Antibody Fv variants against a Pseudomonas DUF2591 domain-containing protein

The surface covered by this antibody Fv on the DUF2591 domain-containing protein from Pseudomonas was a mix of charged and hydrophobic patches. It took in the N-terminal strand, a helix bearing an exposed tryptophan, and the end of a later helix with the turn and strand that follow it. All structures and binding outcomes described here came from prediction, and nothing was measured.

Target sequence: MSVVEVELRDLEGWALGWAVAQVLGVEVKLSAPHNGTYWRVALASTGYAYRPSTDWNQGGPLMDKYAKCFGMVTDSEPPKFRAFAHDAGPVGFCRIAGGSTILEAFCRALVRLHRGDVVLVPEVLVKPVEVAANAARPV

Starting Fv: VH: QITLKESGPTLVKPTQTLTLTCTFSGFSSRSNGVDASWIRQPPGKALEWLALIILLNYKVNNPSLKSRLTVTKDTSKNQVVLTMTNMDPVDTATYYCARALRYYAFDYWGQGTLVTVSS VL: DIQMTQSPSSLSTSVGDRVTITCRASQGIKSYLAWYQQKPGKAPKLLIYEASRLQSGVASRFSGSGSGTDFTFTISSLQPEDVATYFCQQAGPSGRTFGQGTKLEIK

Folding the sequences together gives this model.
Amino acid sequence: MSVVEVELRDLEGWALGWAVAQVLGVEVKLSAPHNGTYWRVALASTGYAYRPSTDWNQGGPLMDKYAKCFGMVTDSEPPKFRAFAHDAGPVGFCRIAGGSTILEAFCRALVRLHRGDVVLVPEVLVKPVEVAANAARPV
Amino acid sequence: QITLKESGPTLVKPTQTLTLTCTFSGFSSRSNGVDASWIRQPPGKALEWLALIILLNYKVNNPSLKSRLTVTKDTSKNQVVLTMTNMDPVDTATYYCARALRYYAFDYWGQGTLVTVSS
Amino acid sequence: DIQMTQSPSSLSTSVGDRVTITCRASQGIKSYLAWYQQKPGKAPKLLIYEASRLQSGVASRFSGSGSGTDFTFTISSLQPEDVATYFCQQAGPSGRTFGQGTKLEIK
């Protein structure tokens, strides 16, 4: 199974969740496609999906610990978000990133703080799984 | 408190296989997401990166040594193991394990272990 | 592979002097560069990562700059305890190449 370099601005969904796990030392595994089109990230301990950029139950506690600030930027339609992440230390460095949601912006900022603008990601998290028919792609 | 400690033989004969173990202390469940590397330094010479292992046992080896190296990680034991085949006197070096967390820079190093390859 | 070329290979200066060491990558590495200090018989110590970010607990007289291919490490005022060998390292996602080192001595 191979890895690929992904620019932070292109990092989203399961790949972003994997990058967050890597940065925080969270033990995860890759789950094969089940009824979907993509490989997923799961907690090694429980098997539950790990997606802090979309699941507030997972992302919220991380923001509570590592977010310095965040907010909406209304100079576009639809509006976008910015978030600052810090390393929770007394001297603490900060990094900013943007996203389409608070959690996405924050997770990107957290990854940037630790890895910069380029991350190694398992290739299967970036490529869609080929399906036989009628992929459920939104119109 | 994170520490790393290398263990294994300090003397091997030419053609033998070297096996070194790096044991991480001060955390266990988080080691899966931390880059771990083996690096060596021949006496009086530059550091040479040997191999990297990251999440789910993904590995990147130094291309010049690829055929001789095996690196494995056991997160339940907090260990990373280097195996290097067909040892030669030119492989005499201090072998370090190191952790790369921020910007892939090695922020924690073991004390190192000198491995001498001689008849 | 990316090669890292360090200059000079050795340097002898006086306490209080400004020290400058350069490092060149054979191809662009953005800001993925680290600087290490190594004293005899010891493991390397990380001083600077991301080309210019000072590692926690490292004295402020150490600094780094540069991006792309050309990088500079500076000691603003040399202290006696700074006698060591200094290494640059390409510290990116796909590679970890070290420079050959610069031996720093006090005259």

Binder residues are marked HC for the heavy chain or LC for the light chain, and are numbered sequentially along each chain rather than by an antibody scheme. In the starting model, HC D35, HC L101, HC Y103, HC Y104 and LC Y32 gathered around target R115. CDR-H2 lay against target V3, W18, L30 and P122, while the light chain reached target E5, E7, R95 and V118. The starting Fv served as the first running best.

The first mutant, HC G33E in CDR-H1, had far lower predicted affinity and was dropped. The glycine had lightly brushed target Q22, G25 and R115. The mutant could not be placed reliably on the target, so any reason is an inference, but a glutamate may have been too large for a site that had held no side chain.

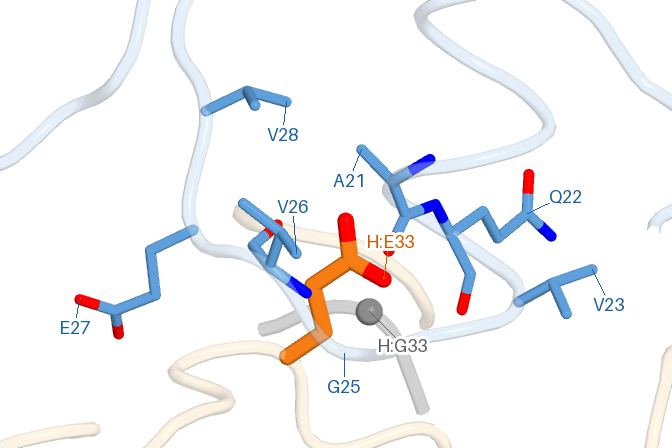
HC G33E is laid onto the earlier pose near target Q22, G25 and E27, with the old side chain in gray, the new one in orange and target residues in blue. Throughout, dashed lines are the polar contacts of just the one model drawn; the description keeps to bonds found in a majority of the models.

LC E50Y, in CDR-L2, was predicted to be very harmful. The glutamate had formed a salt bridge with target R95, and with tyrosine there was no trustworthy model of the complex. A neutral ring cannot balance the arginine's charge, which may have mattered all the more with the positive LC R53 close by. The glutamate stayed.

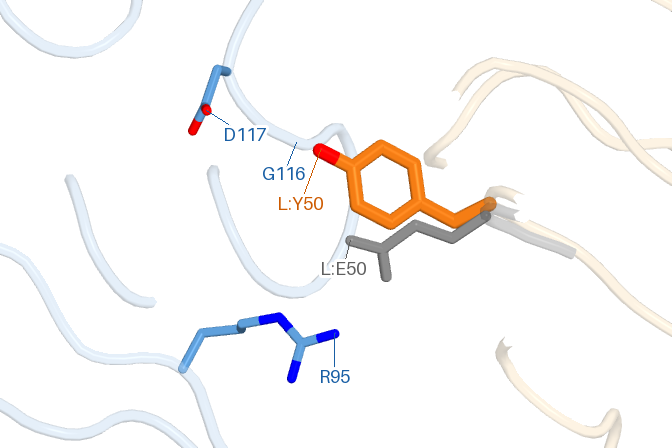
LC E50Y is overlaid on the earlier pose beside target R95, G116 and D117.

HC R30G was expected to hurt and was not kept. This CDR-H1 arginine had only grazed target G25, so its contacts did not explain the loss, and the mutant's binding position was uncertain. Glycine allows extra backbone freedom and may have loosened the loop.

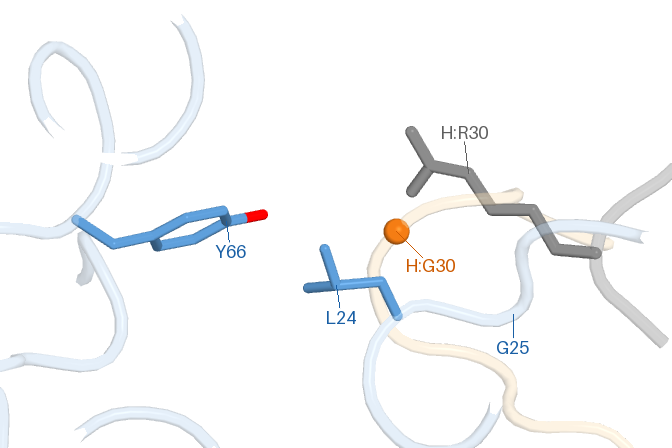
HC R30G is superimposed on the earlier pose with target L24, G25 and Y66.

With HC G33S, predicted affinity was far lower than for the starting Fv, which remained the running best. The glycine's light contacts with target Q22, G25 and R115 again gave way to an unreliable model. Since a small neutral side chain fared as badly as a large charged one, the position probably needed either the space glycine leaves or a backbone shape it permits.

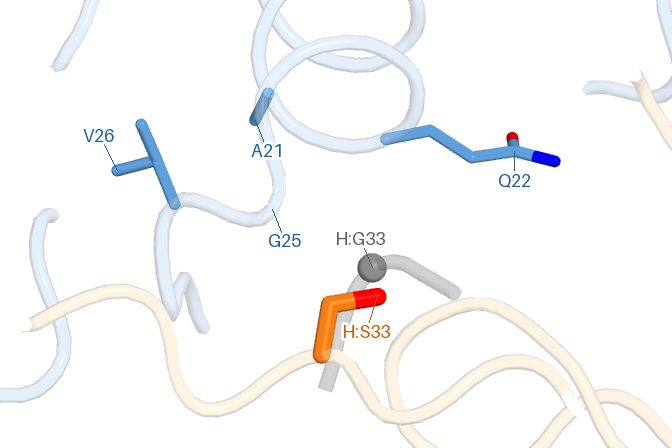
HC G33S is laid onto the earlier pose next to target A21, Q22, G25 and V26.

LC G92R, in CDR-L3, was predicted to be helpful. The glycine had made no consistent contact, whereas the arginine formed a salt bridge with target E5, an acid already met by LC P93 and LC S94. That charge pair was the likeliest source of the gain, though the heavy chain shifted too. HC D35 gained a hydrogen bond to target Q22, HC Y58 settled against target L30, and HC Y104 moved its hydrogen bond from the backbone of target V118 to that of L120. This mutant became the running best.

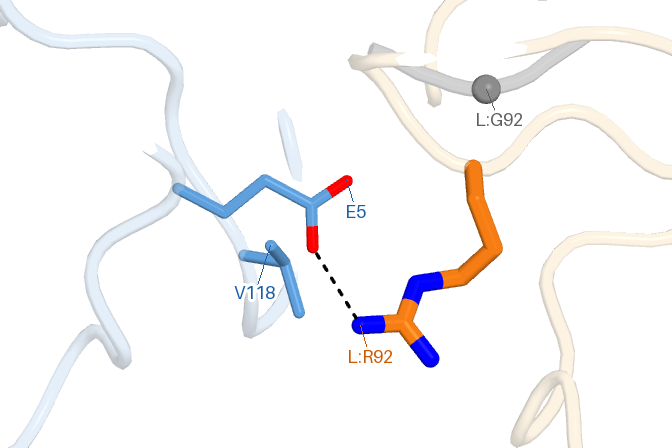
LC G92R is shown with target E5 and V118.

Predicted affinity was lower with HC Y104D in CDR-H3, so the tyrosine was retained. Its ring had rested against target R115 while it hydrogen bonded to the backbone of target L120. Aspartate traded both for a salt bridge with target R115. That arginine already had an acidic partner in HC D35, and another was apparently worth less than the tyrosine's packing and reach.

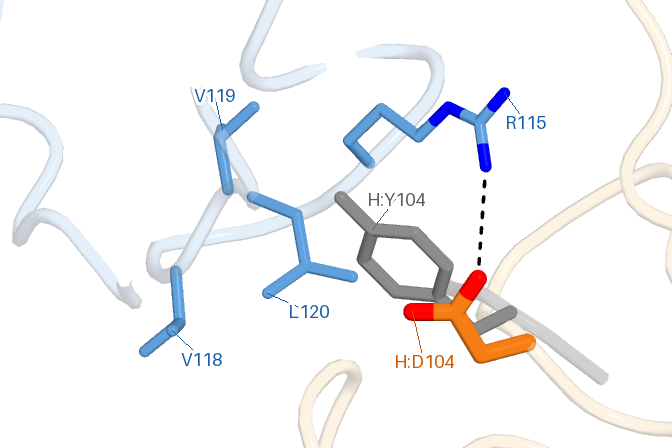
HC Y104D appears beside target R115, V118, V119 and L120.

The combination of HC R30K/Y58W/A100R and LC R53Y was expected to hurt badly and was discarded. Beforehand, HC R30 had skimmed target L24 and G25, HC Y58 had covered target M1, V3, L30 and P122, and HC A100 had made no lasting contact. LC R53 had leaned on target F93, near the like charge of target R95. No dependable complex emerged for the mutant. A bulkier ring at HC 58 or a long charged side chain at the base of CDR-H3 could have disturbed the fit, but the blame could not be assigned to any one edit.

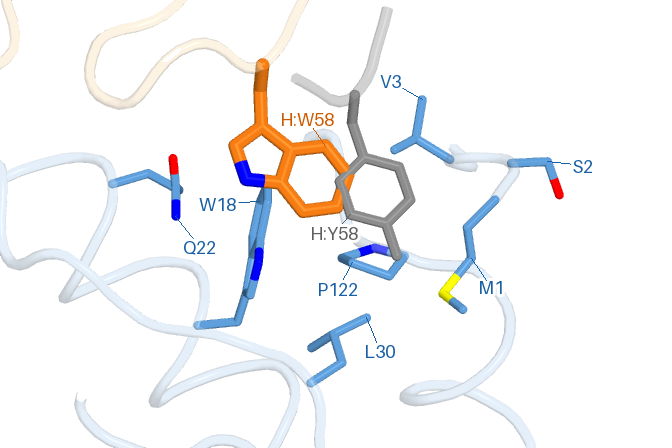
HC Y58W is shown among target M1, V3, W18, L30 and P122.

HC R30S on its own was predicted to be harmless, and the running best did not change. Where the arginine had made only glancing contact with target L24 and G25, serine sat against target E27 and hydrogen bonded to it, for no net gain. The long positive side chain thus seemed dispensable, which suggested that the earlier loss at this position had more to do with glycine itself.

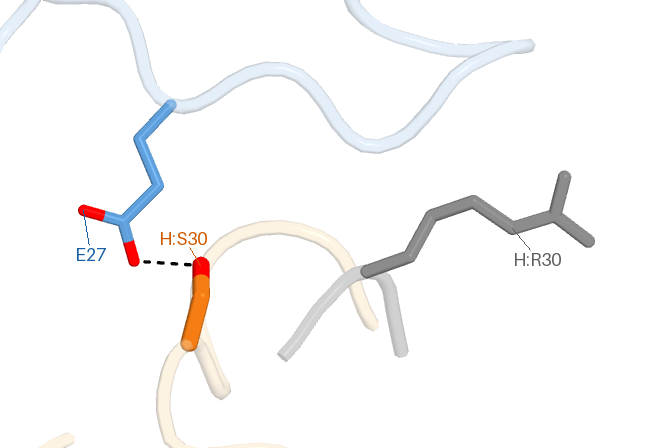
HC R30S is shown near target E27, with the old binder laid onto the new pose.

HC S29L gave higher predicted affinity and joined LC G92R in the running best. Neither serine nor leucine touched the target consistently, so direct contacts did not account for the result. Elsewhere, the hydrogen bond from HC Y104 returned from the backbone of target L120 to that of V118, and LC K30 came near the like-charged target R9. A hydrophobic residue at this point in CDR-H1 often tucks into the antibody's own core, so leucine may have steadied the loop.

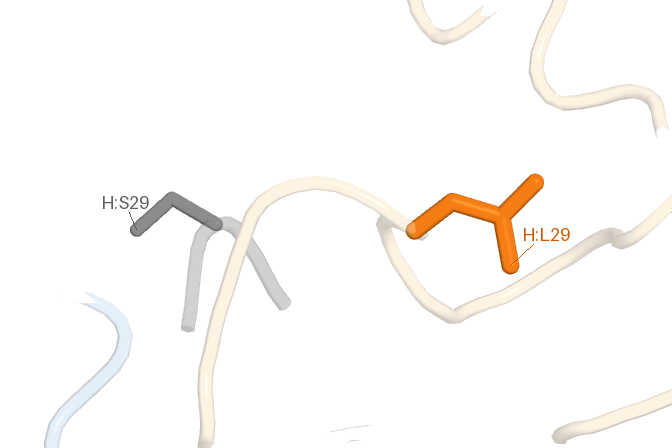
HC S29L is shown with the old binder laid onto the new pose and no target residue close enough to draw.

The mutant HC R30S/N32S/L56N/Y58L was expected to help, and all its edits were carried forward. In CDR-H1, HC 30 and HC 32 made only faint contacts before and after, around target G25 and E27. The larger changes were in CDR-H2. HC L56 had lain against target W18, V28, K29 and L30, whereas asparagine hydrogen bonded to target W18 and the backbone of V28. Leucine at HC 58 kept the tyrosine's contacts with target M1, V3, W18 and P122, but not L30.

Around these edits, HC I54 gained packing against target W18, HC L55 against target A21 and LC R92 against target V118, while LC K30 no longer sat near target R9. An amide can both donate and accept hydrogen bonds, which plausibly suited the polar rim of this hydrophobic patch, although the mutant did not isolate that edit.

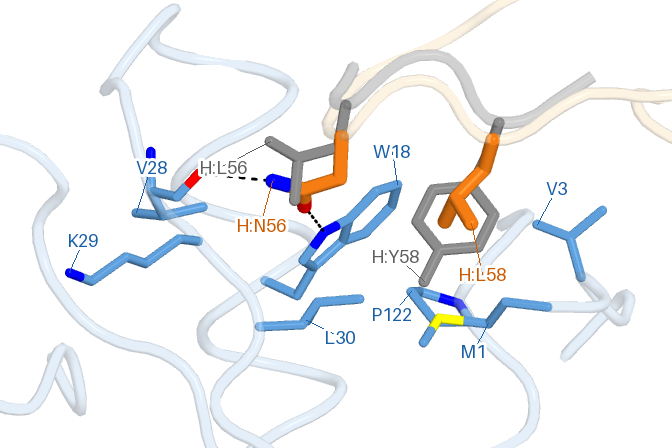
HC L56N/Y58L is shown with target M1, V3, W18, V28, L30 and P122.

HC S31L together with LC K30I/Y32A/P93F made predicted affinity far lower, and none of these edits was kept. LC Y32 had hydrogen bonded to the backbone of target R115, D117 and V118, and alanine made no stable contact. Isoleucine at LC 30 touched target E7, D117 and V118 but could not replace the lysine's salt bridge to E7. LC P93 had fitted against target E5, V118 and L120, while phenylalanine merely grazed E5. HC S31L gave up a faint contact with target G25. Despite new contacts from HC S32 and HC V60, the combined losses around target R115 and V118 probably dominated.

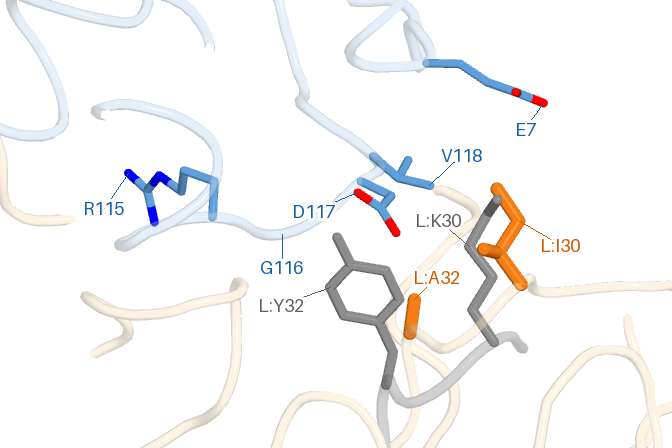
LC K30I/Y32A is drawn with target E7, R115, D117 and V118.

HC D35N/Y104F with LC Y32K/R53G was predicted to be strongly harmful, leaving the running best in place. Asparagine at HC 35 lost the salt bridge to target R115 and the hydrogen bond to target Q22. Phenylalanine at HC 104 still lay against target R115 but, lacking a hydroxyl, no longer bonded to the backbone of target V118 and L120. Lysine at LC 32 exchanged the tyrosine's bonds to the target backbone for a salt bridge with target D117. Glycine at LC 53 removed both the packing against target F93 and the like charge near target R95. Stripping polar partners from the region around target R115 was a likely cause, though the individual effects could not be separated.

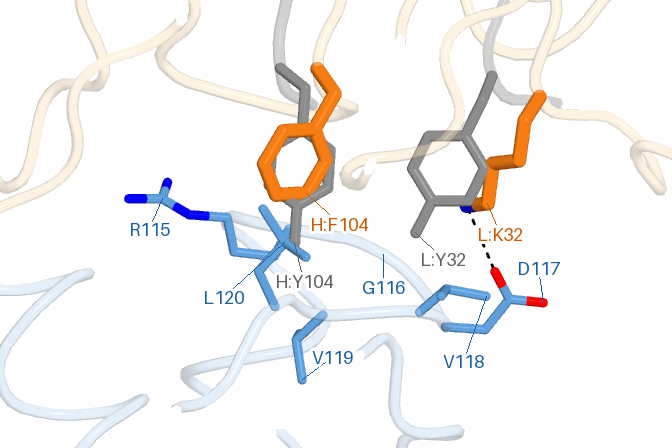
LC Y32K and HC Y104F are shown along target residues R115 to L120.

HC L58G left predicted affinity about the same and was not adopted. Leucine had covered target M1, V3, W18 and P122, while glycine scarcely reached M1 and V3. Nearby, HC N56 gained packing against target W18 and a hydrogen bond to target Q22, HC D35 lost its own bond to that glutamine, and HC L55 shifted from target W18 and A21 to G25. Either this rearrangement compensated, or the packing at HC 58 had contributed little.

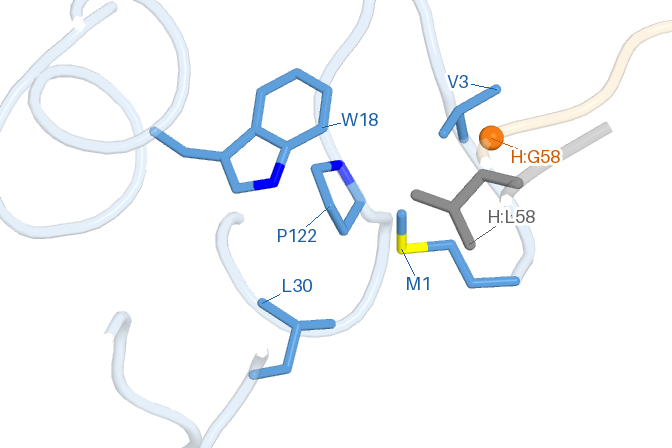
HC L58G is shown facing target M1, V3, W18, L30 and P122.

Restoring tyrosine through HC L58Y was predicted to be harmless but no help, so leucine stayed. Both side chains met target M1, V3 and P122, with tyrosine touching target L30 in place of W18. The similar results for glycine, leucine and tyrosine suggested that HC Y58L had not driven the gain of the combined mutant that introduced it.

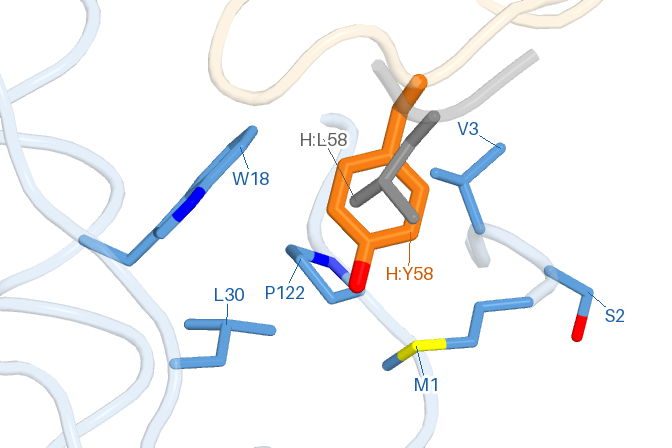
HC L58Y appears with target M1, V3, W18, L30 and P122.

The reversion HC S30R was expected to neither help nor hurt, and serine was kept. The serine had been in slight contact with target G25 and E27, and arginine rested against E27 without forming a salt bridge. By elimination, the earlier combined gain more likely came from HC N32S, HC L56N or an interplay among the edits.

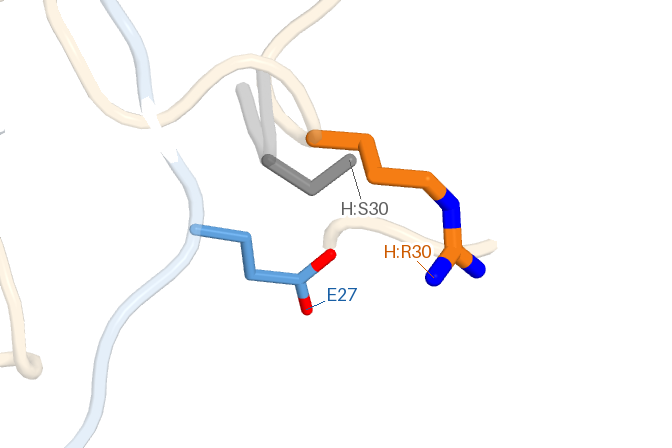
HC S30R is shown beside target E27.

The best design overall carried HC S29L/R30S/N32S/L56N/Y58L and LC G92R. Its predicted affinity was far higher than that of the starting Fv, and its interface was modelled with confidence.

Final Fv: VH: QITLKESGPTLVKPTQTLTLTCTFSGFSLSSSGVDASWIRQPPGKALEWLALIILNNLKVNNPSLKSRLTVTKDTSKNQVVLTMTNMDPVDTATYYCARALRYYAFDYWGQGTLVTVSS VL: DIQMTQSPSSLSTSVGDRVTITCRASQGIKSYLAWYQQKPGKAPKLLIYEASRLQSGVASRFSGSGSGTDFTFTISSLQPEDVATYFCQQARPSGRTFGQGTKLEIK

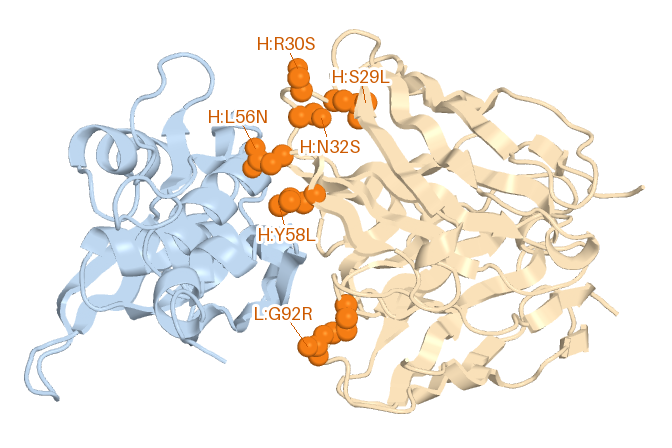
The whole final complex is shown with the target in pale blue, the binder in pale orange and the side chains that differ from the start as orange spheres.

The predictions favored a binder that enclosed target R115 and hydrogen bonded to the backbone on either side of it, using an acid at HC 35 and tyrosines at HC 103, HC 104 and LC 32. Of these, only HC 104 was edited alone, and HC 103 was never varied. Around that center they favored complementary charges: glutamate at LC 50 for target R95, arginine at LC 92 for target E5 and, less certainly, lysine at LC 30 for target E7. Near target W18, the best model used hydrophobic HC I54 and HC L55 beside a hydrogen-bonding HC N56. In CDR-H1, glycine was preferred at HC 33 and leucine at HC 29.

There was latitude at HC 30, which accepted serine or arginine, and at HC 58, which accepted glycine, leucine or tyrosine. The predictions argued against adding a side chain at HC 33, placing glycine at HC 30, replacing the acid at LC 50 with an aromatic ring, or trading the central tyrosines for charged residues, even where a new salt bridge could form.